Nanobody recognition of inosose dehydratase

The target is inosose dehydratase, possibly a single domain of it: MARPPVALQLYSLREDCPKDFPGVLKKVAKMGYAGVEFAGYHGYAAADLRRILDDLGLKVAGTHLGIEALLGDALAKTLDFNVELGNRYLIIPGLPPDYTCSLDAWERTAGVFNRLADLLAPHGMFTGYHNHHTEFQMIAGRRPIEVFLENTGSRVCFQPDNGNAMHGGGDVVPYIERFAGRSRTVHLKEFAKANPKALIGEGDTDWPRVFKACETVGGTEWYIVEQESYPAAPLESVEICLKNLRRLGRG

The starting binder is a nanobody (VHH) of 119 residues: EVQLQESGGGLVQAGGSLRLSCAASGRTSSNYDYGWFRQAPGKEREFVAEIGSIGGRTYYADSVKGRFTISRDNAKNTVYLQMNSLKPEDTAVYYCAAVDQGKGLKIYWGQGTQVTVSS

The two are predicted to dock like this:
């Protein structure tokens, strides 16, 4: 079975990217990452980023953006940018409180995502939700992630982050399995109770179990490294993450 | 520059089967993802199925899972949609789409083929 290529979520390098975005992208390519997921564009136009990525042989694995970028008049600009960039995945990594404050709010939020998915489909694009720890914590006896996924259709992606789920006492694997084919992109973030700076392969995560779910039923096209706490410099840390993934047979 | 031509549509009774074909010509690539969409009268175009370029991963709308199968033959530059256990609500114009991510995101559409499922 073909294994997904490995990209880097550029938020992992959020201190480096504003200083020299093309230089950071060059270093990421030299490490051997196949692609990147954006977290902002640091003042660069889509055409310029496209040219830089093409020159470096990097593909686009997605972008994290706020939901406001997909609403109202902003949607057309977001579509144009991402068409030029060559991106299919428009992932929301967090929502304002009025979207998330109750189970009823989560059901209405699911409706918003369903409508966005319908609008994006003719453009070959997807929206979806990236979990934090809070989506695995109970509201009125239910986990918000469960309510969200139950109430959204197959074109609303779930971008699981098991490191975030474990921090919240949860586990993404049952949801990847139950909502098969919806985890087209997946965050790889380590969790270690004893070491919050642990790199991929160095903590408590059962990586073979996560990979099996993604590769058998998840529909996963991209693994995406995200590291937010660092035992060394951020650039060194994400390079070690890729080396550790290669030792696990991915990358 | 890729051109997509659908065929195989027609009238069929509920419970029946049809096989749609989408022939790709011009500048084709094994690296394109291919998909099927459909549009019923008075409704928006909706996703039906997708087949990926590498690994052959397939994706389906919930409404067609278990009844429809997408496949591709790269040697013939052709994508297929096998539609079994057809229902009147499957009545629509079916469109083939090719997704190219190599030079920006580009979607190529066919002209569509009518599928009509009688009760």
């Amino acid at each position: 079975m073909a294994r997904p290529p490995v990209a880097l979520q550029l938020y992992s390098l959020r201190e480096d990217c504003p200083k020299d975005f093309p230089g950071v992208l060059k270093k990421v390519a030299k490490m051997g990452y196949a692609g990147v997921e954006f977290a902002g564009y640091h003042g660069y136009a889509a055409a310029d980023l496209r040219r830089i990525l093409d020159d470096l042989g990097l593909k686009v694995a997605g972008t994290h953006l706020g939901i406001e970028a997909l609403l109202g008049d902003a949607l057309a600009k977001t579509l144009d940018f991402n068409v030029e960039l060559g991106n299919r995945y428009l992932i929301i990594p967090g929502l304002p409180p009025d979207y998330t404050c109750s189970l009823d709010a989560w059901e209405r939020t699911a409706g918003v995502f369903n409508r966005l998915a319908d609008l994006l489909a003719p453009h070959g694009m997807f929206t979806g939700y990236h979990n934090h720890h809070t989506e695995f914590q109970m509201i009125a006896g239910r986990r918000p992630i469960e309510v969200f996924l139950e109430n959204t259709g197959s074109r609303v992606c779930f971008q699981p982050d098991n490191g975030n789920a474990m921090h919240g006492g949860g586990d993404v694997v049952p949801y990847i399995e139950r909502f098969a084919g919806r985890s087209r992109t997946v965050h790889l973030k380590e969790f270690a109770k004893a070491n919050p700076k642990a790199l991929i392969g160095e903590g408590d995560t059962d990586w073979p179990r996560v990979f099996k779910a993604c590769e058998t039923v998840g529909g996963t096209e991209w693994y995406i490294v995200e590291q937010e706490s660092y035992p060394a410099a951020p650039l060194e840390s994400v390079e070690i993450c890729l080396k550790n993934l290669r030792r696990l047979g991915r990358g | 520059e890729v051109q997509l031509q659908e065929s195989g549509g027609g009238l069929v009774q509920a419970g029946g089967s049809l096989r749609l074909s989408c022939a790709a010509s011009g500048r084709t690539s094994s690296n394109y993802d291919y998909g099927w969409f459909r549009q019923a009268p008075g409704k928006e175009r909706e996703f039906v199925a997708e087949i990926g370029s590498i690994g052959g991963r397939t994706y389906y709308a919930d409404s067609v899972k278990g009844r429809f199968t997408i496949s591709r033959d790269n040697a013939k530059n052709t994508v297929y949609l096998q539609m079994n256990s057809l229902k009147p609500e499957d009545t629509a114009v079916y469109y083939c789409a090719a997704v190219d991510q190599g030079k920006g995101l580009k979607i190529y559409w066919g002209q569509g083929t009518q599928v009509t499922v009688s009760s």

Residues are numbered sequentially along each chain, not by an antibody scheme. All structures and binding effects described here, however plausible, are computed and not measured.

The site is made largely of loops and helix ends. On one side, target R88 and R184 offer positive charge, next to R155 and the loop G219 to E221, with the N-terminus nearby. On the other lie target V83, G86 and the stretch from A121 to M125. The binder's CDR1 and CDR2 face the first region and its CDR3 runs from R88 across the second, while framework residues F37, F47 and W109 rest on target A121, R155 and P122, respectively. Each variant is built on and compared with the reference, meaning the best design so far. Mutations are always in the binder.

1. The variant combines Y59->R and L105->V. In CDR2, Y59 lies against target R184 and G219 and hydrogen-bonds to E221 and the G219 backbone. In CDR3, L105 contacts target V83, G86 and M125 and shares a main-chain hydrogen bond with V83. The variant underperforms badly in silico, yields no reliable pose and is dropped. Arginine would bring positive charge close to R184, and valine has less reach than leucine, so either could be responsible.

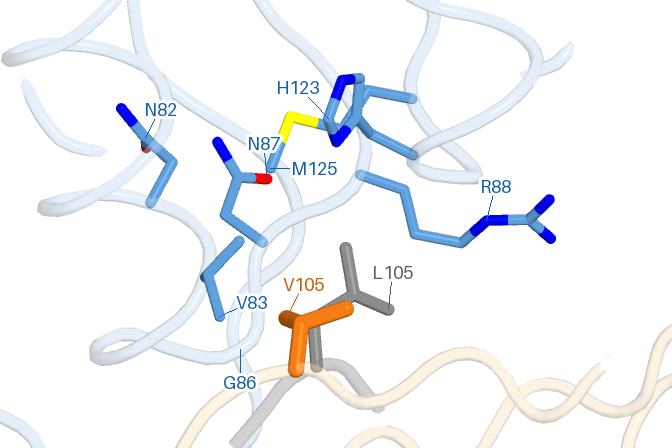
L105->V laid onto the reference pose near target V83, G86 and M125, with the old side chain gray, the new one orange and target residues blue. Each close-up shows one of several predicted models, with close polar atoms joined by dashes; the discussion ignores those that don't recur across predictions.

2. The mutations are Y32->W, G55->V and V99->I. Y32 in CDR1 has no lasting contact, G55 in CDR2 grazes target A2, and V99 in CDR3 leans on target R88. By the score the variant is level with the reference, which is retained. W32 stays clear of the target, I99 still meets R88, and V55 brushes M1, A2, P4, T220 and E221. Binder R57 trades its hydrogen bond to the target A2 backbone for one to the E215 backbone, and also rests against E215. The added bulk seems to be accommodated without a net gain.

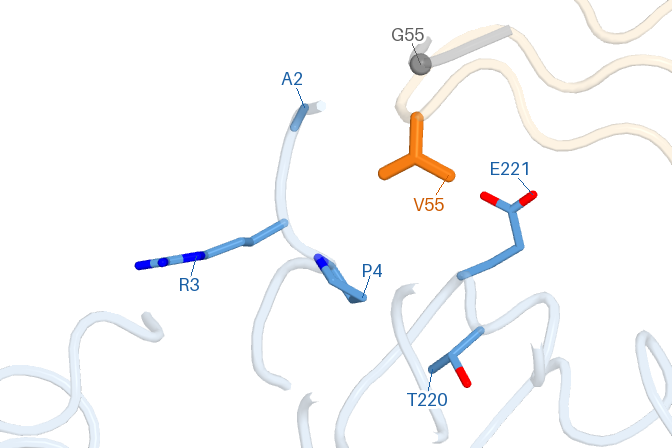
G55->V with target A2, P4, T220 and E221.

3. Y59->V is joined by V99->Y and G104->Y. Y59 spans target R184, G219 and E221, V99 contacts R88, and G104 in CDR3 skims R50, V83, E84 and G86. The result is far inferior by the score, with no dependable placement, and the reference stands. Valine lacks the ring and hydroxyl of Y59, while two new tyrosines may crowd CDR3 against the target. These effects cannot be separated.

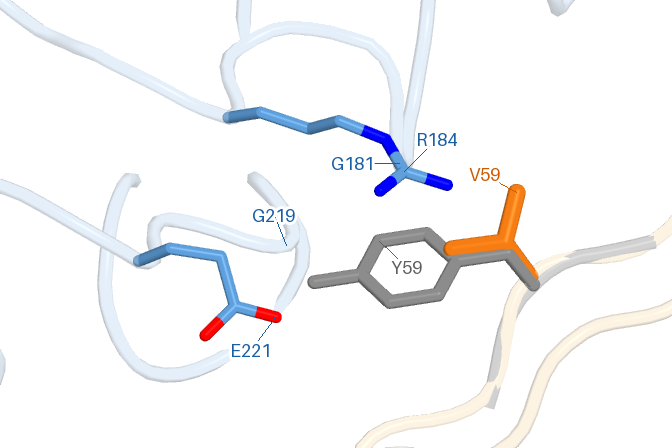
Y59->V laid onto the reference pose beside target R184, G219 and E221.

4. This variant carries D33->E and G104->L. D33 in CDR1 forms a salt bridge with target R88, and G104 sits lightly against the target around V83 and E84. In silico it underperforms by a wide margin and is discarded, its binding mode unresolved. Glutamate keeps the charge, but its extra methylene could misplace the carboxylate. Alternatively, leucine may not fit where glycine lets the loop approach closely.

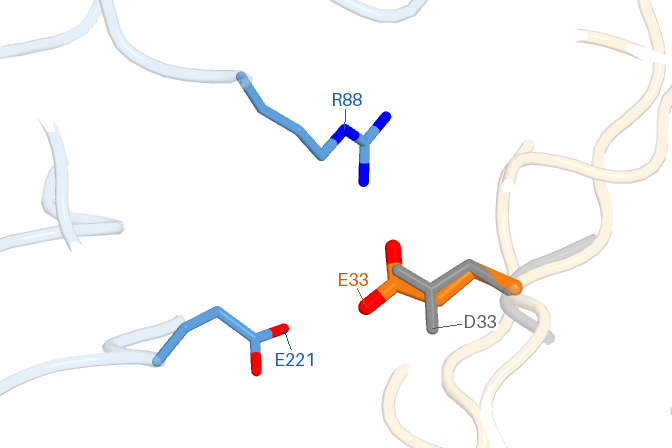
D33->E laid onto the reference pose, with target R88 and E221.

5. Y59->M is paired with Q101->Y. Y59 provides both packing and hydrogen bonds around target G219, while Q101 in CDR3 lies along target R88 and hydrogen-bonds to the G86 backbone. The pair proves much inferior by the score and is not kept. No trustworthy complex emerges. Methionine offers neither a flat ring nor a hydroxyl, and a rigid tyrosine may be awkward beside R88.

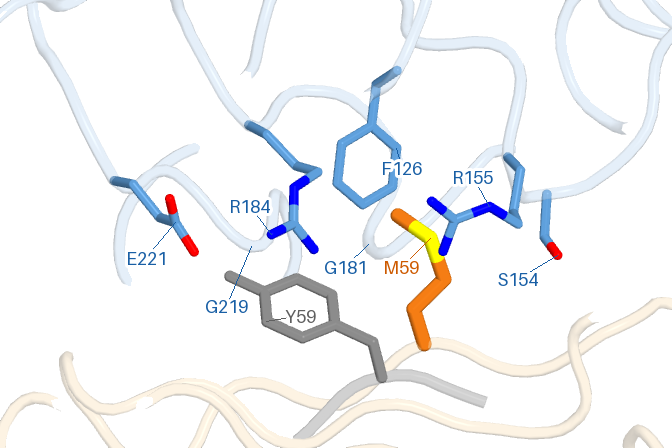
Y59->M with target R184, G219 and E221 among the surrounding residues.

6. Two CDR2 residues change, E50->Y and R57->P. E50 forms salt bridges with both target R88 and R184. R57 contacts target G219 and T220 and hydrogen-bonds to the backbone of A2 and T220. The variant underperforms severely in silico and has no well-defined pose, so the reference is unchanged. Two target arginines would lose a counter-charge, and proline cannot donate hydrogen bonds and may distort the loop. Either would plausibly suffice.

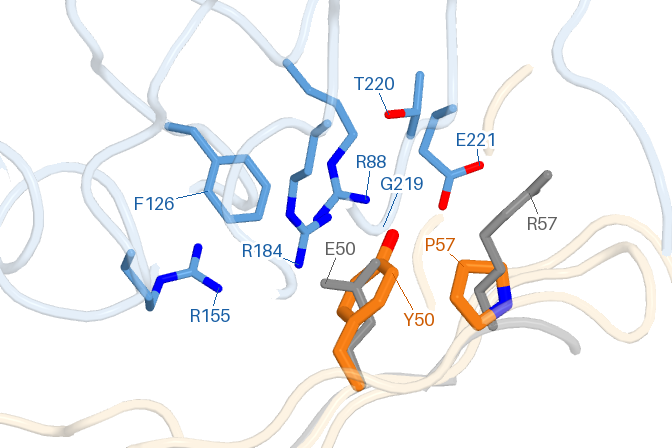
R57->P and E50->Y laid onto the reference pose, with target R88, R184, G219 and T220.

7. The mutations G102->M and G104->L both fall in CDR3. G102 makes no persistent contact, and G104 only grazes target R50, V83, E84 and G86. By the score this variant is greatly inferior, and it is set aside without a credible pose. Every replacement of G104 so far has been bulky and has accompanied a large loss. That suggests a need for little volume or for glycine's backbone freedom, although other mutations are present each time.

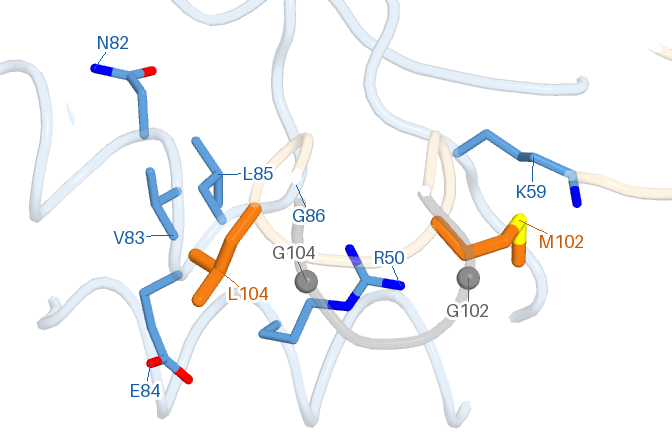
G104->L and G102->M laid onto the reference pose, near target R50, V83, E84 and G86.

8. The variant brings together E50->Q, Y59->F and Q101->R. E50 pairs with target R88 and R184, Y59 hydrogen-bonds to G219 and E221, and Q101 contacts G86 and R88. It underperforms heavily in silico, cannot be placed with confidence and is rejected. The first two mutations preserve shape but remove a charge and a hydroxyl, and the third adds a positive charge next to R88. The inference is that shape alone is not enough on this polar, arginine-rich surface.

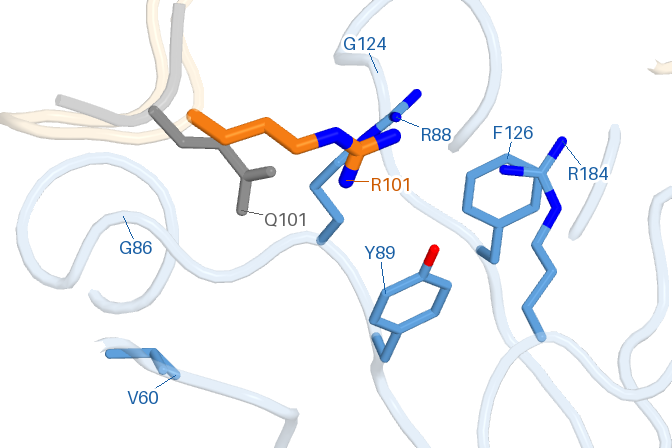
Q101->R laid onto the reference pose, with target G86, R88 and R184.

9. R57->Y is tested with V99->S. R57 reaches the target backbone at A2 and T220, and V99 gives R88 a nonpolar neighbor. The score finds the variant far inferior, and the reference stays. With no settled pose, the cause is uncertain. Tyrosine probably cannot reproduce the hydrogen bonds of a long, flexible arginine, and serine offers less surface to R88.

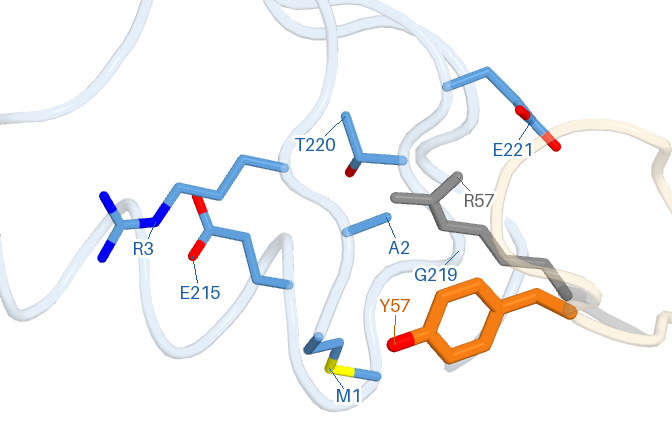
R57->Y laid onto the reference pose, with target A2, G219 and T220.

10. The mutations are G52->T, G55->V and Q101->L. G52 in CDR2 has no regular contact, G55 grazes target A2, and Q101 lies on target R88 while hydrogen-bonding to the G86 backbone. This variant outperforms the reference in silico and replaces it, carrying all three mutations forward. T52 now touches and hydrogen-bonds to target E221. V55 also rests on E221 and forms a main-chain hydrogen bond with A2, and binder Y59 gains packing against E221. L101 keeps the R88 contact but gives up the hydrogen bond, and binder R57 again switches from A2 to the E215 backbone. Closer enclosure of E221 is a likely source of the gain. Since G55->V also appears in the neutral variant 2, it may need its partners, and no single mutation can be credited.

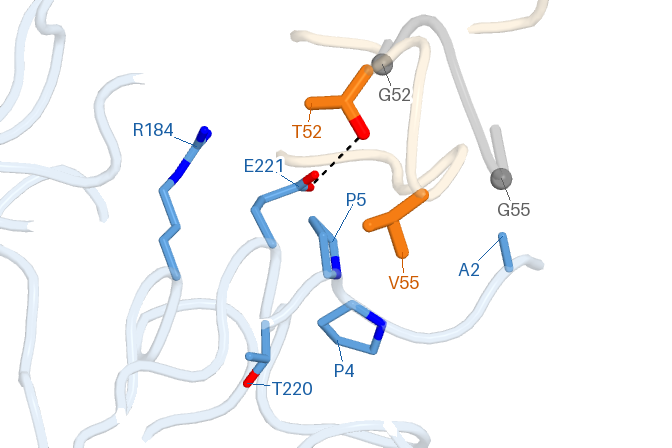
G55->V and G52->T with target A2, T220 and E221.

11. Y59->I is made alone. In the reference, Y59 contacts target G181, R184, G219 and E221 and hydrogen-bonds to the last two. The variant is markedly inferior by the score, lacks a reliable pose and is not adopted. Here the large loss belongs to one position. A hydrophobic side chain as such is evidently insufficient, and the probable requirement is a ring that lies along R184 while holding a hydroxyl out to polar partners. This fits the earlier variants containing arginine, valine, methionine or phenylalanine here.

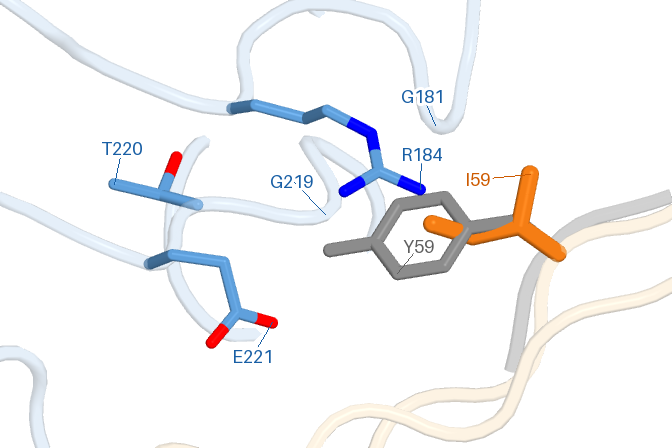
Y59->I with target G181, R184, G219 and E221.

12. The single mutation I107->V alters a CDR3 residue that rests on target H123. In silico the variant outperforms the reference, and V107 is carried forward. Valine touches the same histidine, so the contacts do not explain the gain. One methyl group fewer may simply let the loop sit more comfortably.

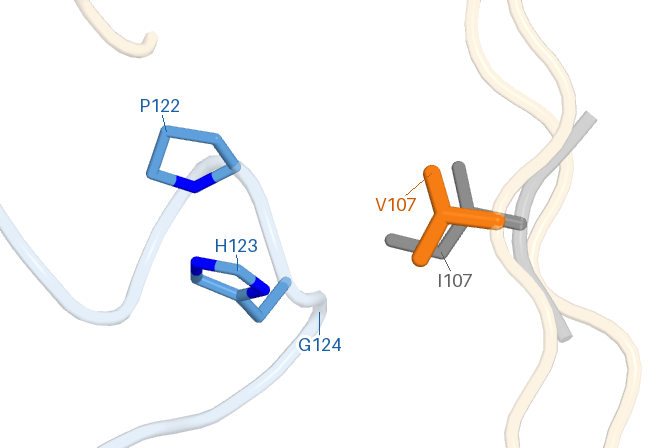
I107->V beside target P122, H123 and G124.

13. V99->I is combined with L105->G. V99 contacts target R88, and L105 covers target V83 and M125 and shares a main-chain hydrogen bond with V83. The variant underperforms sharply in silico, leaving the reference in place. I99 still meets R88, but G105 merely skims V83 and G86, and the hydrogen bond is gone. Binder I54 picks up contacts with target P5 and K59, while binder Y59 loses G181. Because V99->I is tolerated in variant 2, the missing leucine is the likelier cause. Its side chain may both cover the nonpolar patch and hold the main chain in position, which would also fit the result with valine in variant 1.

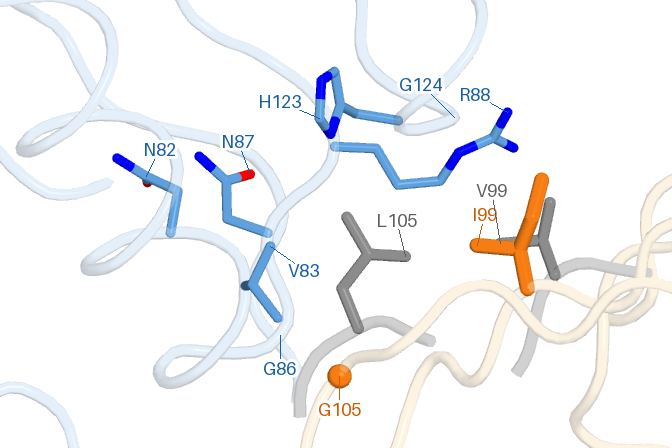
L105->G and V99->I with target V83, G86 and R88.

14. The variant carries Y32->W and G102->S. Y32 has no lasting contact, and G102 just brushes target D54. It is superior by the score and becomes the reference, with both mutations retained. Neither new residue touches the target consistently. Elsewhere, binder L105 gains a contact with target R88 and binder Y59 loses the one with G181. An indirect effect on loop shape is possible, but the contacts give no clear explanation. Y32->W is also part of the neutral variant 2, which hints at a role for S102 without isolating it.

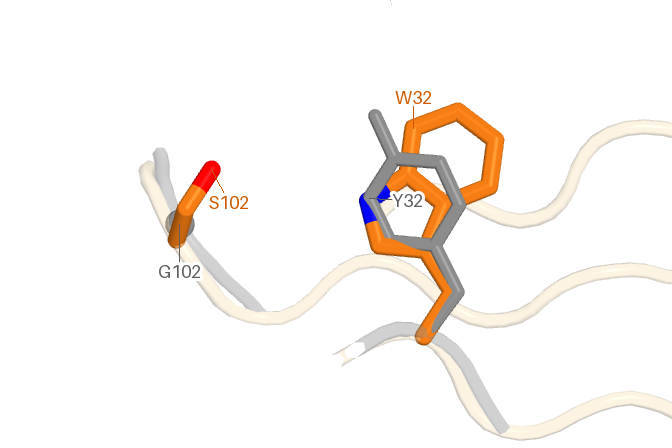
G102->S and Y32->W, with no target residue near enough to be drawn.

15. E50->I is paired with L101->Y. E50 bridges target R88 and R184, and L101 lies against G86 and R88. By the score the variant is vastly inferior, gives no convincing pose and is abandoned. Isoleucine would leave the arginines without their shared acidic partner. Tyrosine at 101, also present in variant 5, may be too bulky as well.

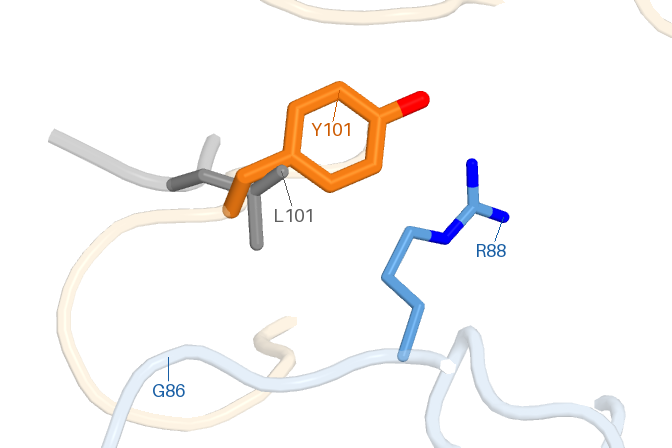
L101->Y laid onto the reference pose beside target G86 and R88.

16. The mutations are D33->H, E50->S and R57->F. D33 pairs with target R88, and E50 with R88 and R184. R57 contacts target M1, E215 and G219 and hydrogen-bonds to the backbone of E215 and T220. The variant underperforms drastically in silico, with no secure placement, and the reference holds. Removing both carboxylates would abolish these salt bridges, and phenylalanine cannot supply the hydrogen bonds of R57, so several causes probably add up.

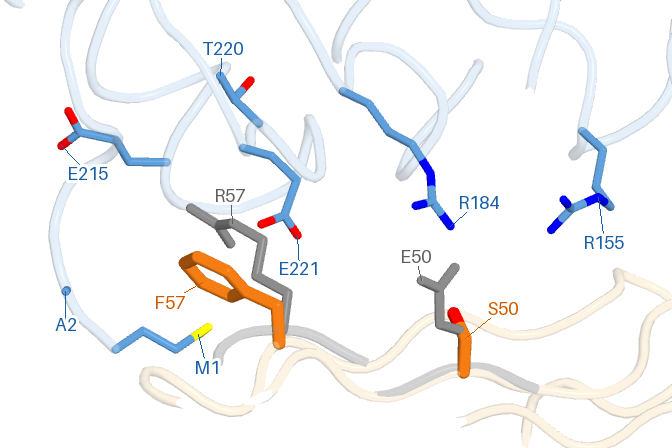
R57->F and E50->S laid onto the reference pose, with target R184, E215 and T220.

The best design overall is variant 14, which carries Y32->W, G52->T, G55->V, Q101->L, G102->S and I107->V. It is far superior to the start by the score, and its interface is predicted with confidence. Its sequence is: EVQLQESGGGLVQAGGSLRLSCAASGRTSSNWDYGWFRQAPGKEREFVAEITSIVGRTYYADSVKGRFTISRDNAKNTVYLQMNSLKPEDTAVYYCAAVDLSKGLKVYWGQGTQVTVSS

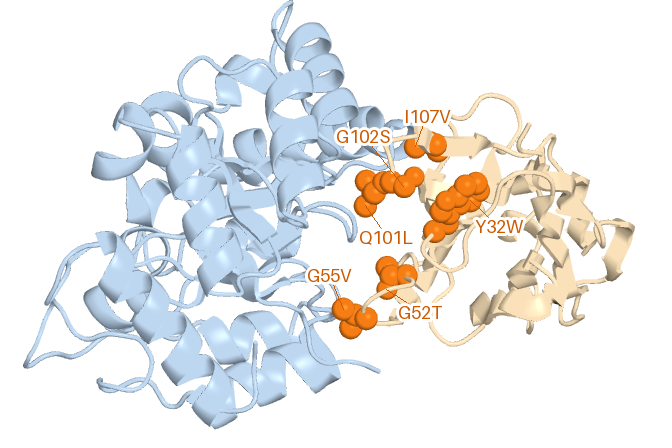
The final complex, with the target pale blue, the binder pale orange and the side chains that differ from the start as orange spheres.

For this target, the predictions favor a binder with acidic side chains at 33 and 50 facing target R88 and R184, a tyrosine at 59 spanning R184, G219 and E221, and an arginine at 57 reaching the target backbone. The evidence is most direct for Y59, since the other three are only ever mutated in combination. Around target E221 and A2, the favored arrangement has small branched residues, a hydrogen-bonding threonine at 52 and a valine at 55.

In CDR3 the predictions favor modest aliphatic side chains: valine at 99 and leucine at 101 against target R88, leucine at 105 over V83 and M125, and valine at 107 on H123. Binder W32 and S102 are favored as a pair despite making no steady contact, and framework F37, F47 and W109 add packing that no variant tests. The changes to avoid, on this computed evidence, are removing the acids, replacing Y59 or R57, adding positive charge near the target arginines, shortening L105, and placing bulky residues at 104 or tyrosine at 99 or 101.